# Tuning a nanobody against Mediator subunit 31

The surface this nanobody covered on Mediator of RNA polymerase II transcription subunit 31 was mostly helical. It mixed leucines and aromatic rings with polar and charged side chains, and included a loop near the N-terminus.

Target sequence: MAAAVAMETDDAGNRLRFQLELEFVQCLANPNYLNFLAQRGYFKDKAFVNYLKYLLYWKDPEYAKYLKYPQCLHMLELLQYEHFRKELVNAQCAKFIDEQQILHWQHYSRKRMRLQQALAEQQQQNNTSGK

Starting nanobody: EVQLVESGGGLVQPGGSLRLSCTASGMDDRVSAMGWYRQAPGNQRELAATIIVPGLTGYADSVKGRFTISRDKNTVYLQMNSLKPEDTAVYYCHLQIIYGPRRYENYWGQGTQVTVSS

The two are predicted to dock like this:
């Protein structure tokens, strides 16, 4: 009889699991990776779908602060819907998502430039007032 | 009830290969990580390899490139190639059932001896 005993794991295993999850959840921002997962049948595995549901905890600010690609959370939310997972099998769906992400990045970059310009104008205004 | 059944250990010469397997029963569709820890005499137990889902794997630096972990549902495999005497240890199957980022249960196998002797 193989005995399975519930025990506390060591810190190294927990840190590795956290790091792997951090890397994986951010990979979900990559539509080509989503297409790969769909084509390999991962979304037909109930345990994998349950894992995607478990990963929703990355929406909590305590964990979200570590994300370099926060758009992965939007993808993760969409992945909770079966019809979205089914559409990902089609490479055209991945191409469409990729194009939308490029447009969002261009918009974000332009907004950041306008903010930087506004801050520079405020600083220049302060200097001319003799502050 | 969760149970782990391990197999595959043994004695091998340096440069040889072994394949370990471990099957978890009682899991249903619960989220889990599976893997292998090892403990040499006089040392602390250390992680060798872990897998959550296919393609999401982690390895200790000492085994990278030589060990390959894989998983089919509730069965985990560790292919150990290019074995060295320092790989000699008791290898424990590890199952971590995950309920949340800080809410989990750990289960350990009985251990299987791997001996690499020159």
């Amino acid at each position: 009889m193989a005995a399975a005993v519930a025990m506390e794991t060591d810190d190294a295993g927990n840190r590795l699991r956290f790091q792997l999850e951090l890397e994986f959840v951010q990979c979900l921002a990559n539509p080509n990776y989503l297409n790969f997962l769909a084509q390999r049948g991962y979304f037909k595995d109930k345990a994998f779908v349950n894992y995607l549901k478990y990963l929703l905890y990355w929406k909590d600010p305590e964990y979200a602060k570590y994300l370099k690609y926060p758009q992965c959370l939007h993808m993760l939310e969409l992945l909770q819907y079966e019809h979205f997972r089914k559409e990902l099998v089609n490479a055209q769906c991945a191409k469409f998502i990729d194009e939308q992400q490029i447009l969002h990045w261009q918009h974000y970059s332009r907004k950041r430039m306008r903010l930087q310009q506004a801050l520079a104008e405020q600083q220049q205004q302060n200097n001319t007032s003799g502050k | 009830e969760v149970q782990l059944v391990e197999s595959g250990g043994g004695l091998v010469q340096p440069g040889g290969s072994l394949r370990l397997s471990c099957t978890a029963s009682g899991m249903d569709d619960r989220v889990s990580a599976m893997g292998w820890y090892r403990q040499a005499p006089g040392n602390q137990r250390e992680l060798a390899a872990t897998i959550i889902v296919p393609g999401l794997t982690g390895y200790a630096d000492s085994v990278k490139g030589r060990f390959t972990i894989s998983r089919d549902k509730n069965t985990v495999y560790l292919q150990m190639n290019s074995l060295k005497p320092e790989d000699t240890a008791v290898y424990y199957c590890h199952l971590q059932i995950i309920y949340g980022p800080r809410r989990y249960e750990n289960y350990w196998g009985q251990g299987t001896q791997v001996t690499v002797s020159s």

All structures and binding outcomes here were predicted by computer, and none was measured.

At the start, the nanobody's CDR1 lay against target K46, N50, Y51 and Y54. CDR2 covered a hydrophobic patch including target L20, F24 and F48, while CDR3 reached N14, R17, Y57 and Y63. Each mutant was made from, and compared with, the baseline, meaning the best design up to that point.

## P54A

P54A in CDR2 ranked better and became the baseline. Proline had rested against target Y42, and alanine kept that contact while also reaching F48. Elsewhere, binder I52 met target R17, and binder Y107 left target A4. Removing the proline ring may have let the loop settle more comfortably among the aromatics.

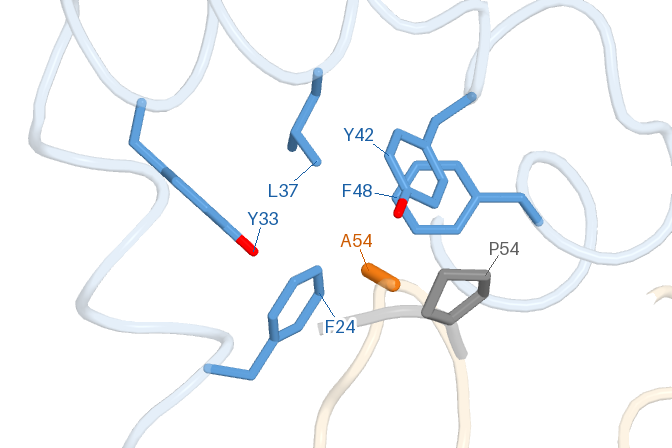
P54A near target Y42 and F48, with the old side chain gray, the new one orange and target residues blue. The close-ups each come from a single predicted structure, whose polar contacts are dashed; the text counts only contacts that most of the models share.

## H94K

H94K, at the base of CDR3, left predicted affinity about the same. Histidine had only grazed target T9, whereas lysine formed a salt bridge with D10. Such a pair may barely repay the cost of shedding water, and the baseline kept histidine.

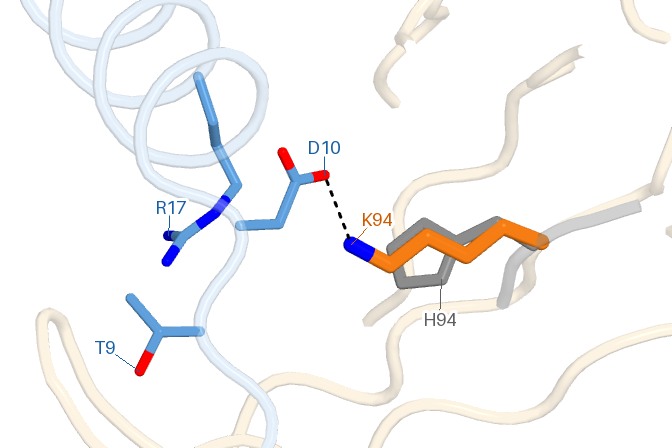
H94K beside target T9, D10 and R17.

## A54T/G58T

A54T/G58T brought a large predicted loss and was dropped. In the baseline, A54 had touched target Y42 and F48, and G58 had skimmed L16 and L20. The mutant could not be placed reliably on the target, so there were no new contacts to interpret. Branched threonines might have crowded CDR2, but neither could be blamed individually.

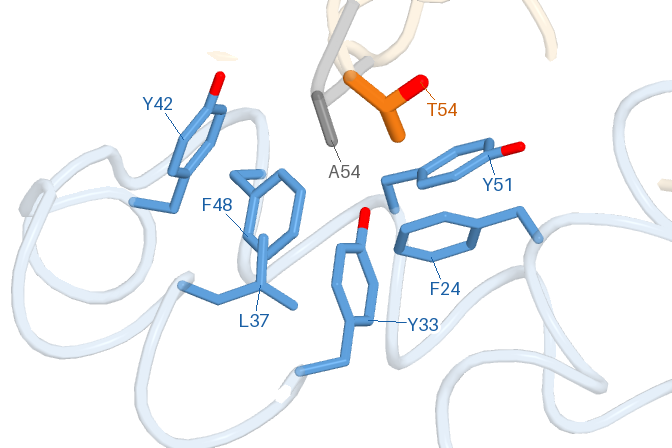
A54T among target F24, Y42, F48 and Y51.

## L56G

With L56G, the ranking hardly moved, and leucine stayed. Its side chain had lain on target L20 and F24, while glycine scarcely reached L20. Nearby, binder I52 lost target R17 and Y51, and A54 traded Y42 for Y51. Either leucine contributed little or the rearrangement made up for its absence.

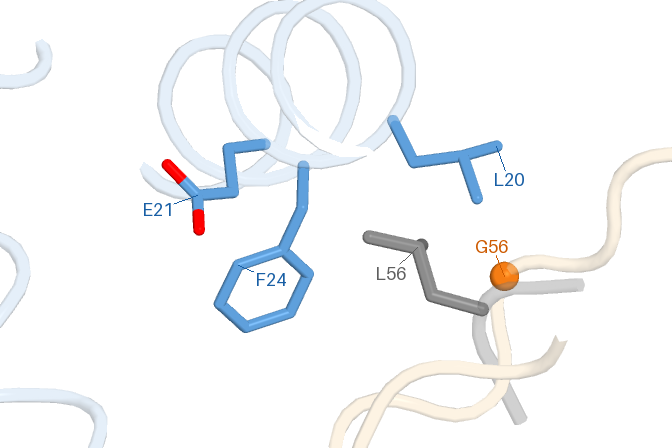
L56G facing target L20, E21 and F24.

## L56F

Predicted affinity increased with L56F, which joined P54A in the baseline. Phenylalanine retained leucine's contacts with target L20 and F24 and extended to E23 and C27. The broad ring probably covered this helix more fully, enough to outweigh binder I52 parting from target R17 and A54 from Y42.

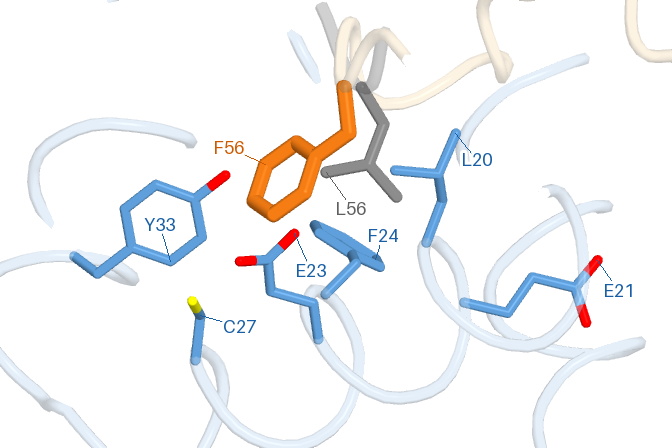
L56F with target L20, E23, F24 and C27.

## A54W

A54W ranked far worse and was discarded. Alanine now touched target F24, and tryptophan added Y42, F48 and Y51. However, binder V31 lost target Y54, F56 lost C27, and R102 lost a hydrogen bond to Y63. The bulky ring seemed to find room at the expense of the wider interface.

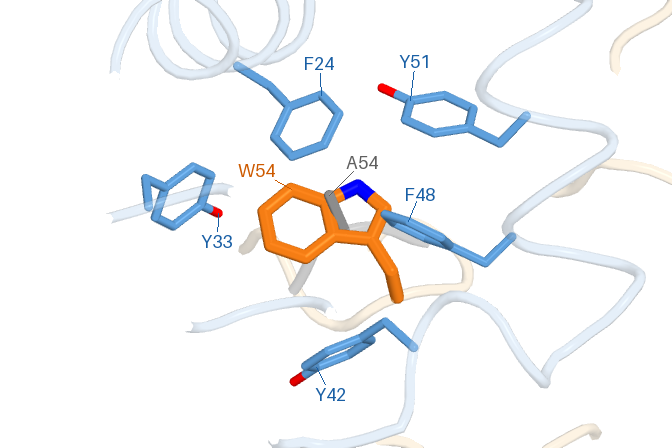
A54W among target F24, Y42, F48 and Y51.

## I52T/Y107V

The pair I52T/Y107V was predicted to stabilize the complex, and both substitutions were carried forward. In CDR2, threonine leaned on target L20 just as isoleucine had. In CDR3, neither tyrosine nor valine at 107 made lasting contact with the target. The contacts did not explain the gain or reveal which substitution supplied it.

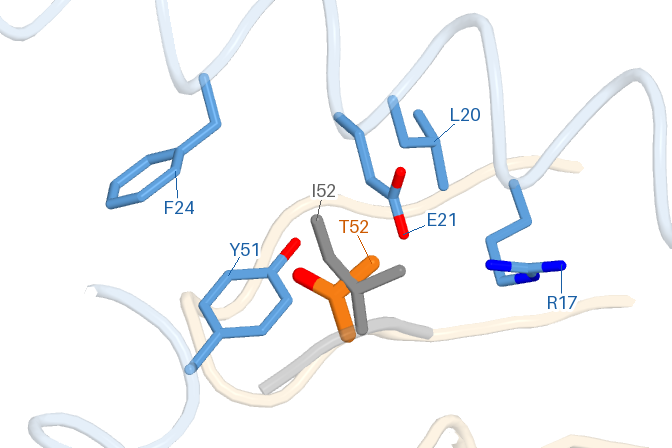
I52T near target R17, L20 and Y51.

## F56P/Y104D

Predicted affinity decreased sharply with F56P/Y104D, so the baseline stood. Phenylalanine had spanned target L20, E23, F24 and C27, but proline merely brushed L20, which binder T52 also lost. In CDR3, Y104 had packed against and hydrogen-bonded to target N14, whereas aspartate hardly reached R17.

New contacts from framework Q44 and L47 to target D10 did not compensate. Losing the ring at 56 while constraining the backbone was a plausible cause, though the aspartate may have contributed.

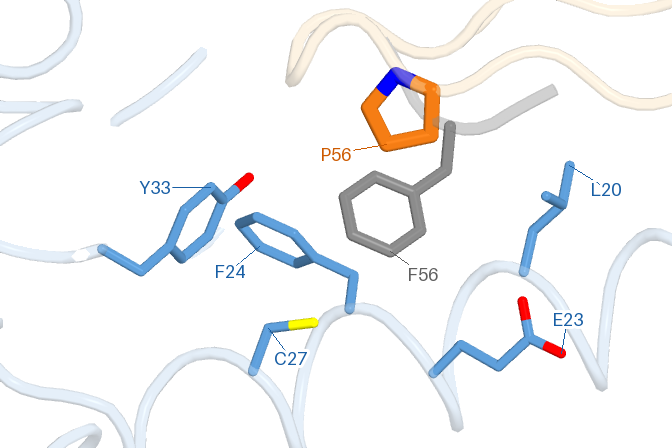
F56P opposite target L20, E23, F24 and C27.

## G100Y/R102K

G100Y/R102K ranked level with the baseline and was not kept. Glycine had made glancing contact with target R17 and Y54, while tyrosine lay against target K53 and L56. Lysine preserved arginine's hydrogen bond to target Y63 and added packing with Y57 and Y63. This extra CDR3 contact brought no evident benefit.

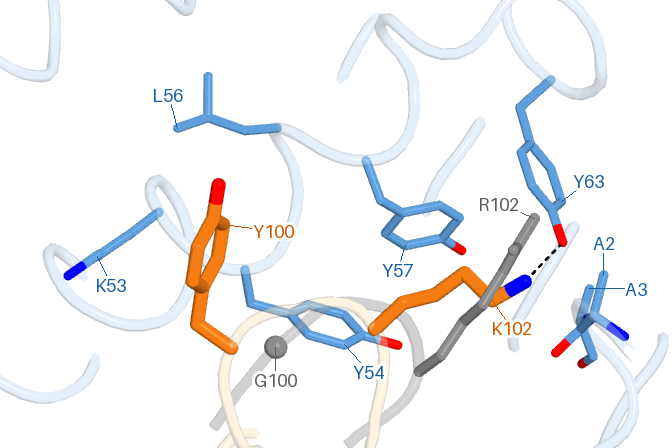
G100Y/R102K near target K53, L56, Y57 and Y63, with the old binder laid onto the new pose.

## V31L

V31L in CDR1 was predicted to destabilize the complex, and valine remained. Both side chains touched target N50, Y51 and Y54, but with leucine, binder D29 lost its backbone hydrogen bond to N50. The longer side chain may have nudged the loop away from the helix.

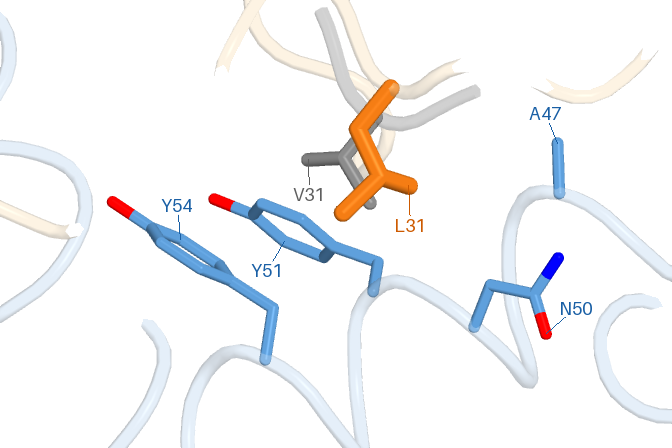
V31L against target N50, Y51 and Y54.

## V31L/T52L

Combined as V31L/T52L, the leucines gave a large predicted loss and were set aside. L31 again kept valine's partners while D29 lost its bond to target N50. L52 spread beyond threonine's contact with target L20 to R17 and E21. Since V31L alone had cost less, T52L probably added to the damage, perhaps by pressing a nonpolar group against charged residues.

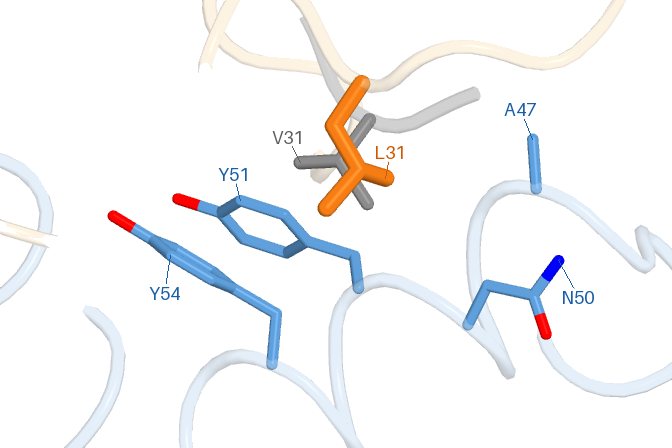
V31L, from the V31L/T52L mutant, with target N50, Y51 and Y54.

## T52I/F56L

T52I/F56L, which restored the starting residues at both positions, ranked worse and was not adopted. Position 52 touched target L20 either way. Leucine at 56 held L20, E23 and F24 but fell short of C27. Framework Y37 and L47 gained hydrogen bonds to target R17 and D10, respectively, without offsetting the loss. The result fit the earlier preference for phenylalanine, although it did not separate the substitutions.

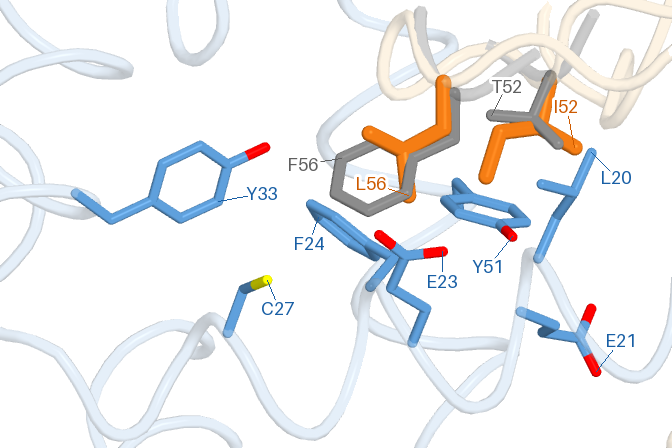
T52I/F56L alongside target L20, E23, F24 and C27.

## G58A/Y104S

There was no clear predicted gain or loss from G58A/Y104S, and the baseline was retained. Alanine settled onto target L16 and L20, which glycine had only skimmed. Serine gave up tyrosine's hydrogen bond and packing with target N14 and just grazed R17. The pose shifted, and the backbone of binder G100 gained a hydrogen bond to R17. These effects may have cancelled, but Y104 appeared replaceable in this setting.

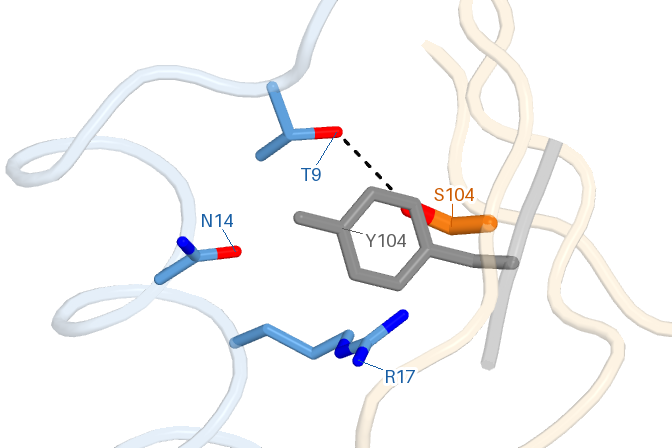
Y104S near target T9, N14 and R17.

## A54F

A54F was predicted to destabilize the complex severely, so alanine stayed. In this baseline it touched target F24 and Y51, and phenylalanine added L20, E21 and F48. The contacts alone did not account for the loss, but together with A54W they suggested too little room for a large ring.

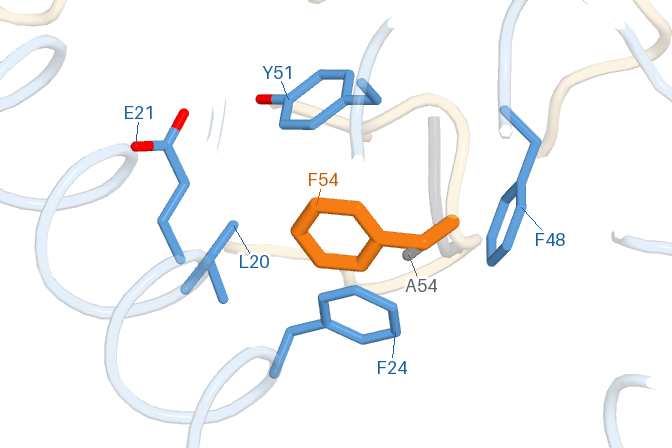
A54F among target L20, E21, F24, F48 and Y51.

## D29E/R102N

Predicted affinity held steady with D29E/R102N, which was not carried forward. Glutamate kept aspartate's packing with target K46 and backbone bond to N50, and added a salt bridge to K46. Asparagine, like arginine, hydrogen-bonded to target Y63, and it also touched Y57. Binder I98 picked up target N50. As with H94K, a new salt bridge came without a better ranking.

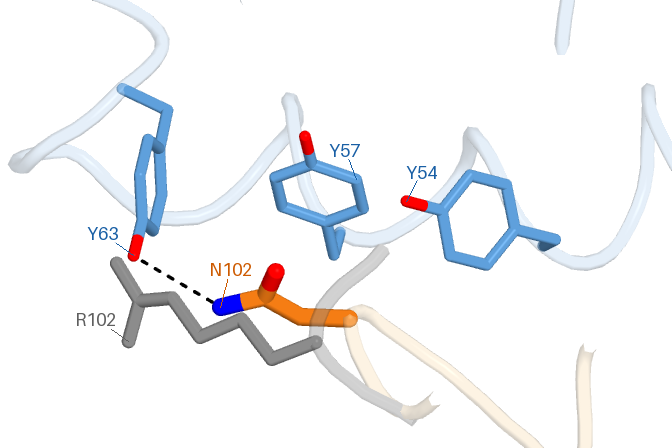
R102N beside target Y54, Y57 and Y63, with the old binder superimposed on the new pose.

## N106G

N106G in CDR3 ranked about the same, leaving the baseline unchanged. Asparagine had hydrogen-bonded to target M7 in the starting design, but by now it only brushed T9. Glycine made no persistent contact, so there was apparently little to lose.

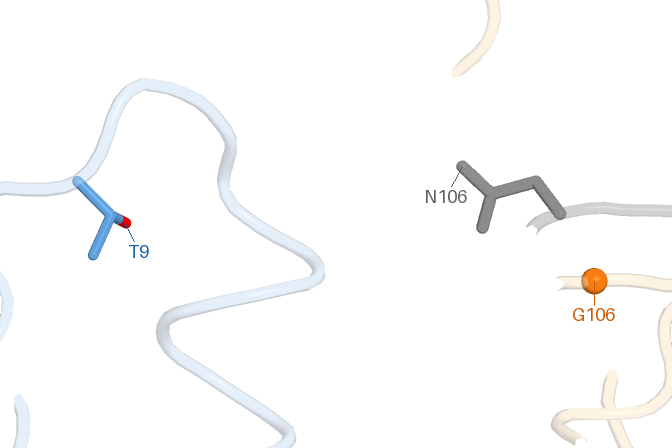
N106G next to target T9.

## The final design: I52T/P54A/L56F/Y107V

The best design overall carried I52T/P54A/L56F/Y107V. It ranked far better than the starting nanobody, and its interface was predicted with confidence.

Final sequence: EVQLVESGGGLVQPGGSLRLSCTASGMDDRVSAMGWYRQAPGNQRELAATITVAGFTGYADSVKGRFTISRDKNTVYLQMNSLKPEDTAVYYCHLQIIYGPRRYENVWGQGTQVTVSS

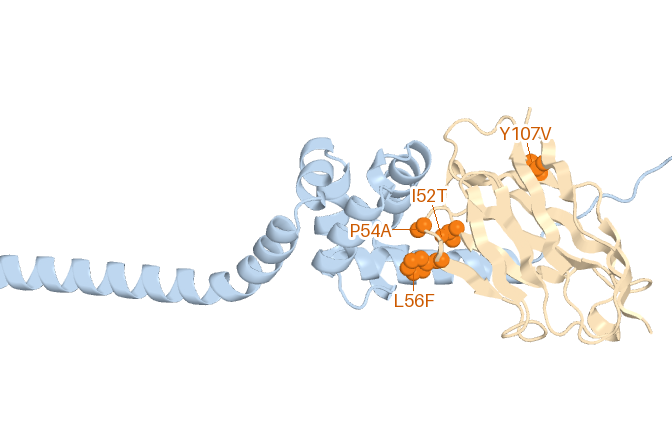
The final complex, with the target pale blue, the binder pale orange and the I52T/P54A/L56F/Y107V side chains as orange spheres.

## What this target wants from a binder

The predictions favored careful sizing of CDR2 against the hydrophobic patch. Binder position 56 did best with an aromatic ring spanning target L20, E23, F24 and C27. Position 54 did best with a small alanine against F24 and Y51, beside V53 on F48 and Y51. Threonine suited position 52, although its benefit was never separated from Y107V.

In CDR1, the models preferred a compact valine at 31, with the backbone of D29 bonded to target N50. CDR3 supplied nonpolar packing, with I98 on target Y54 and P101 on Y57 and Y63, plus hydrogen bonds from Q96 to N14 and R17. Those CDR3 residues were never varied, while positions 100, 102, 104 and 106 each tolerated a change in at least one mutant.

The predictions disfavored large rings at 54, leucine at 31 and probably at 52, and the pairs A54T/G58T and F56P/Y104D. Mutants with added salt bridges offered no clear advantage, and extra contact often failed to help. They favored a broad side chain at 56 and compact ones at 31 and 54.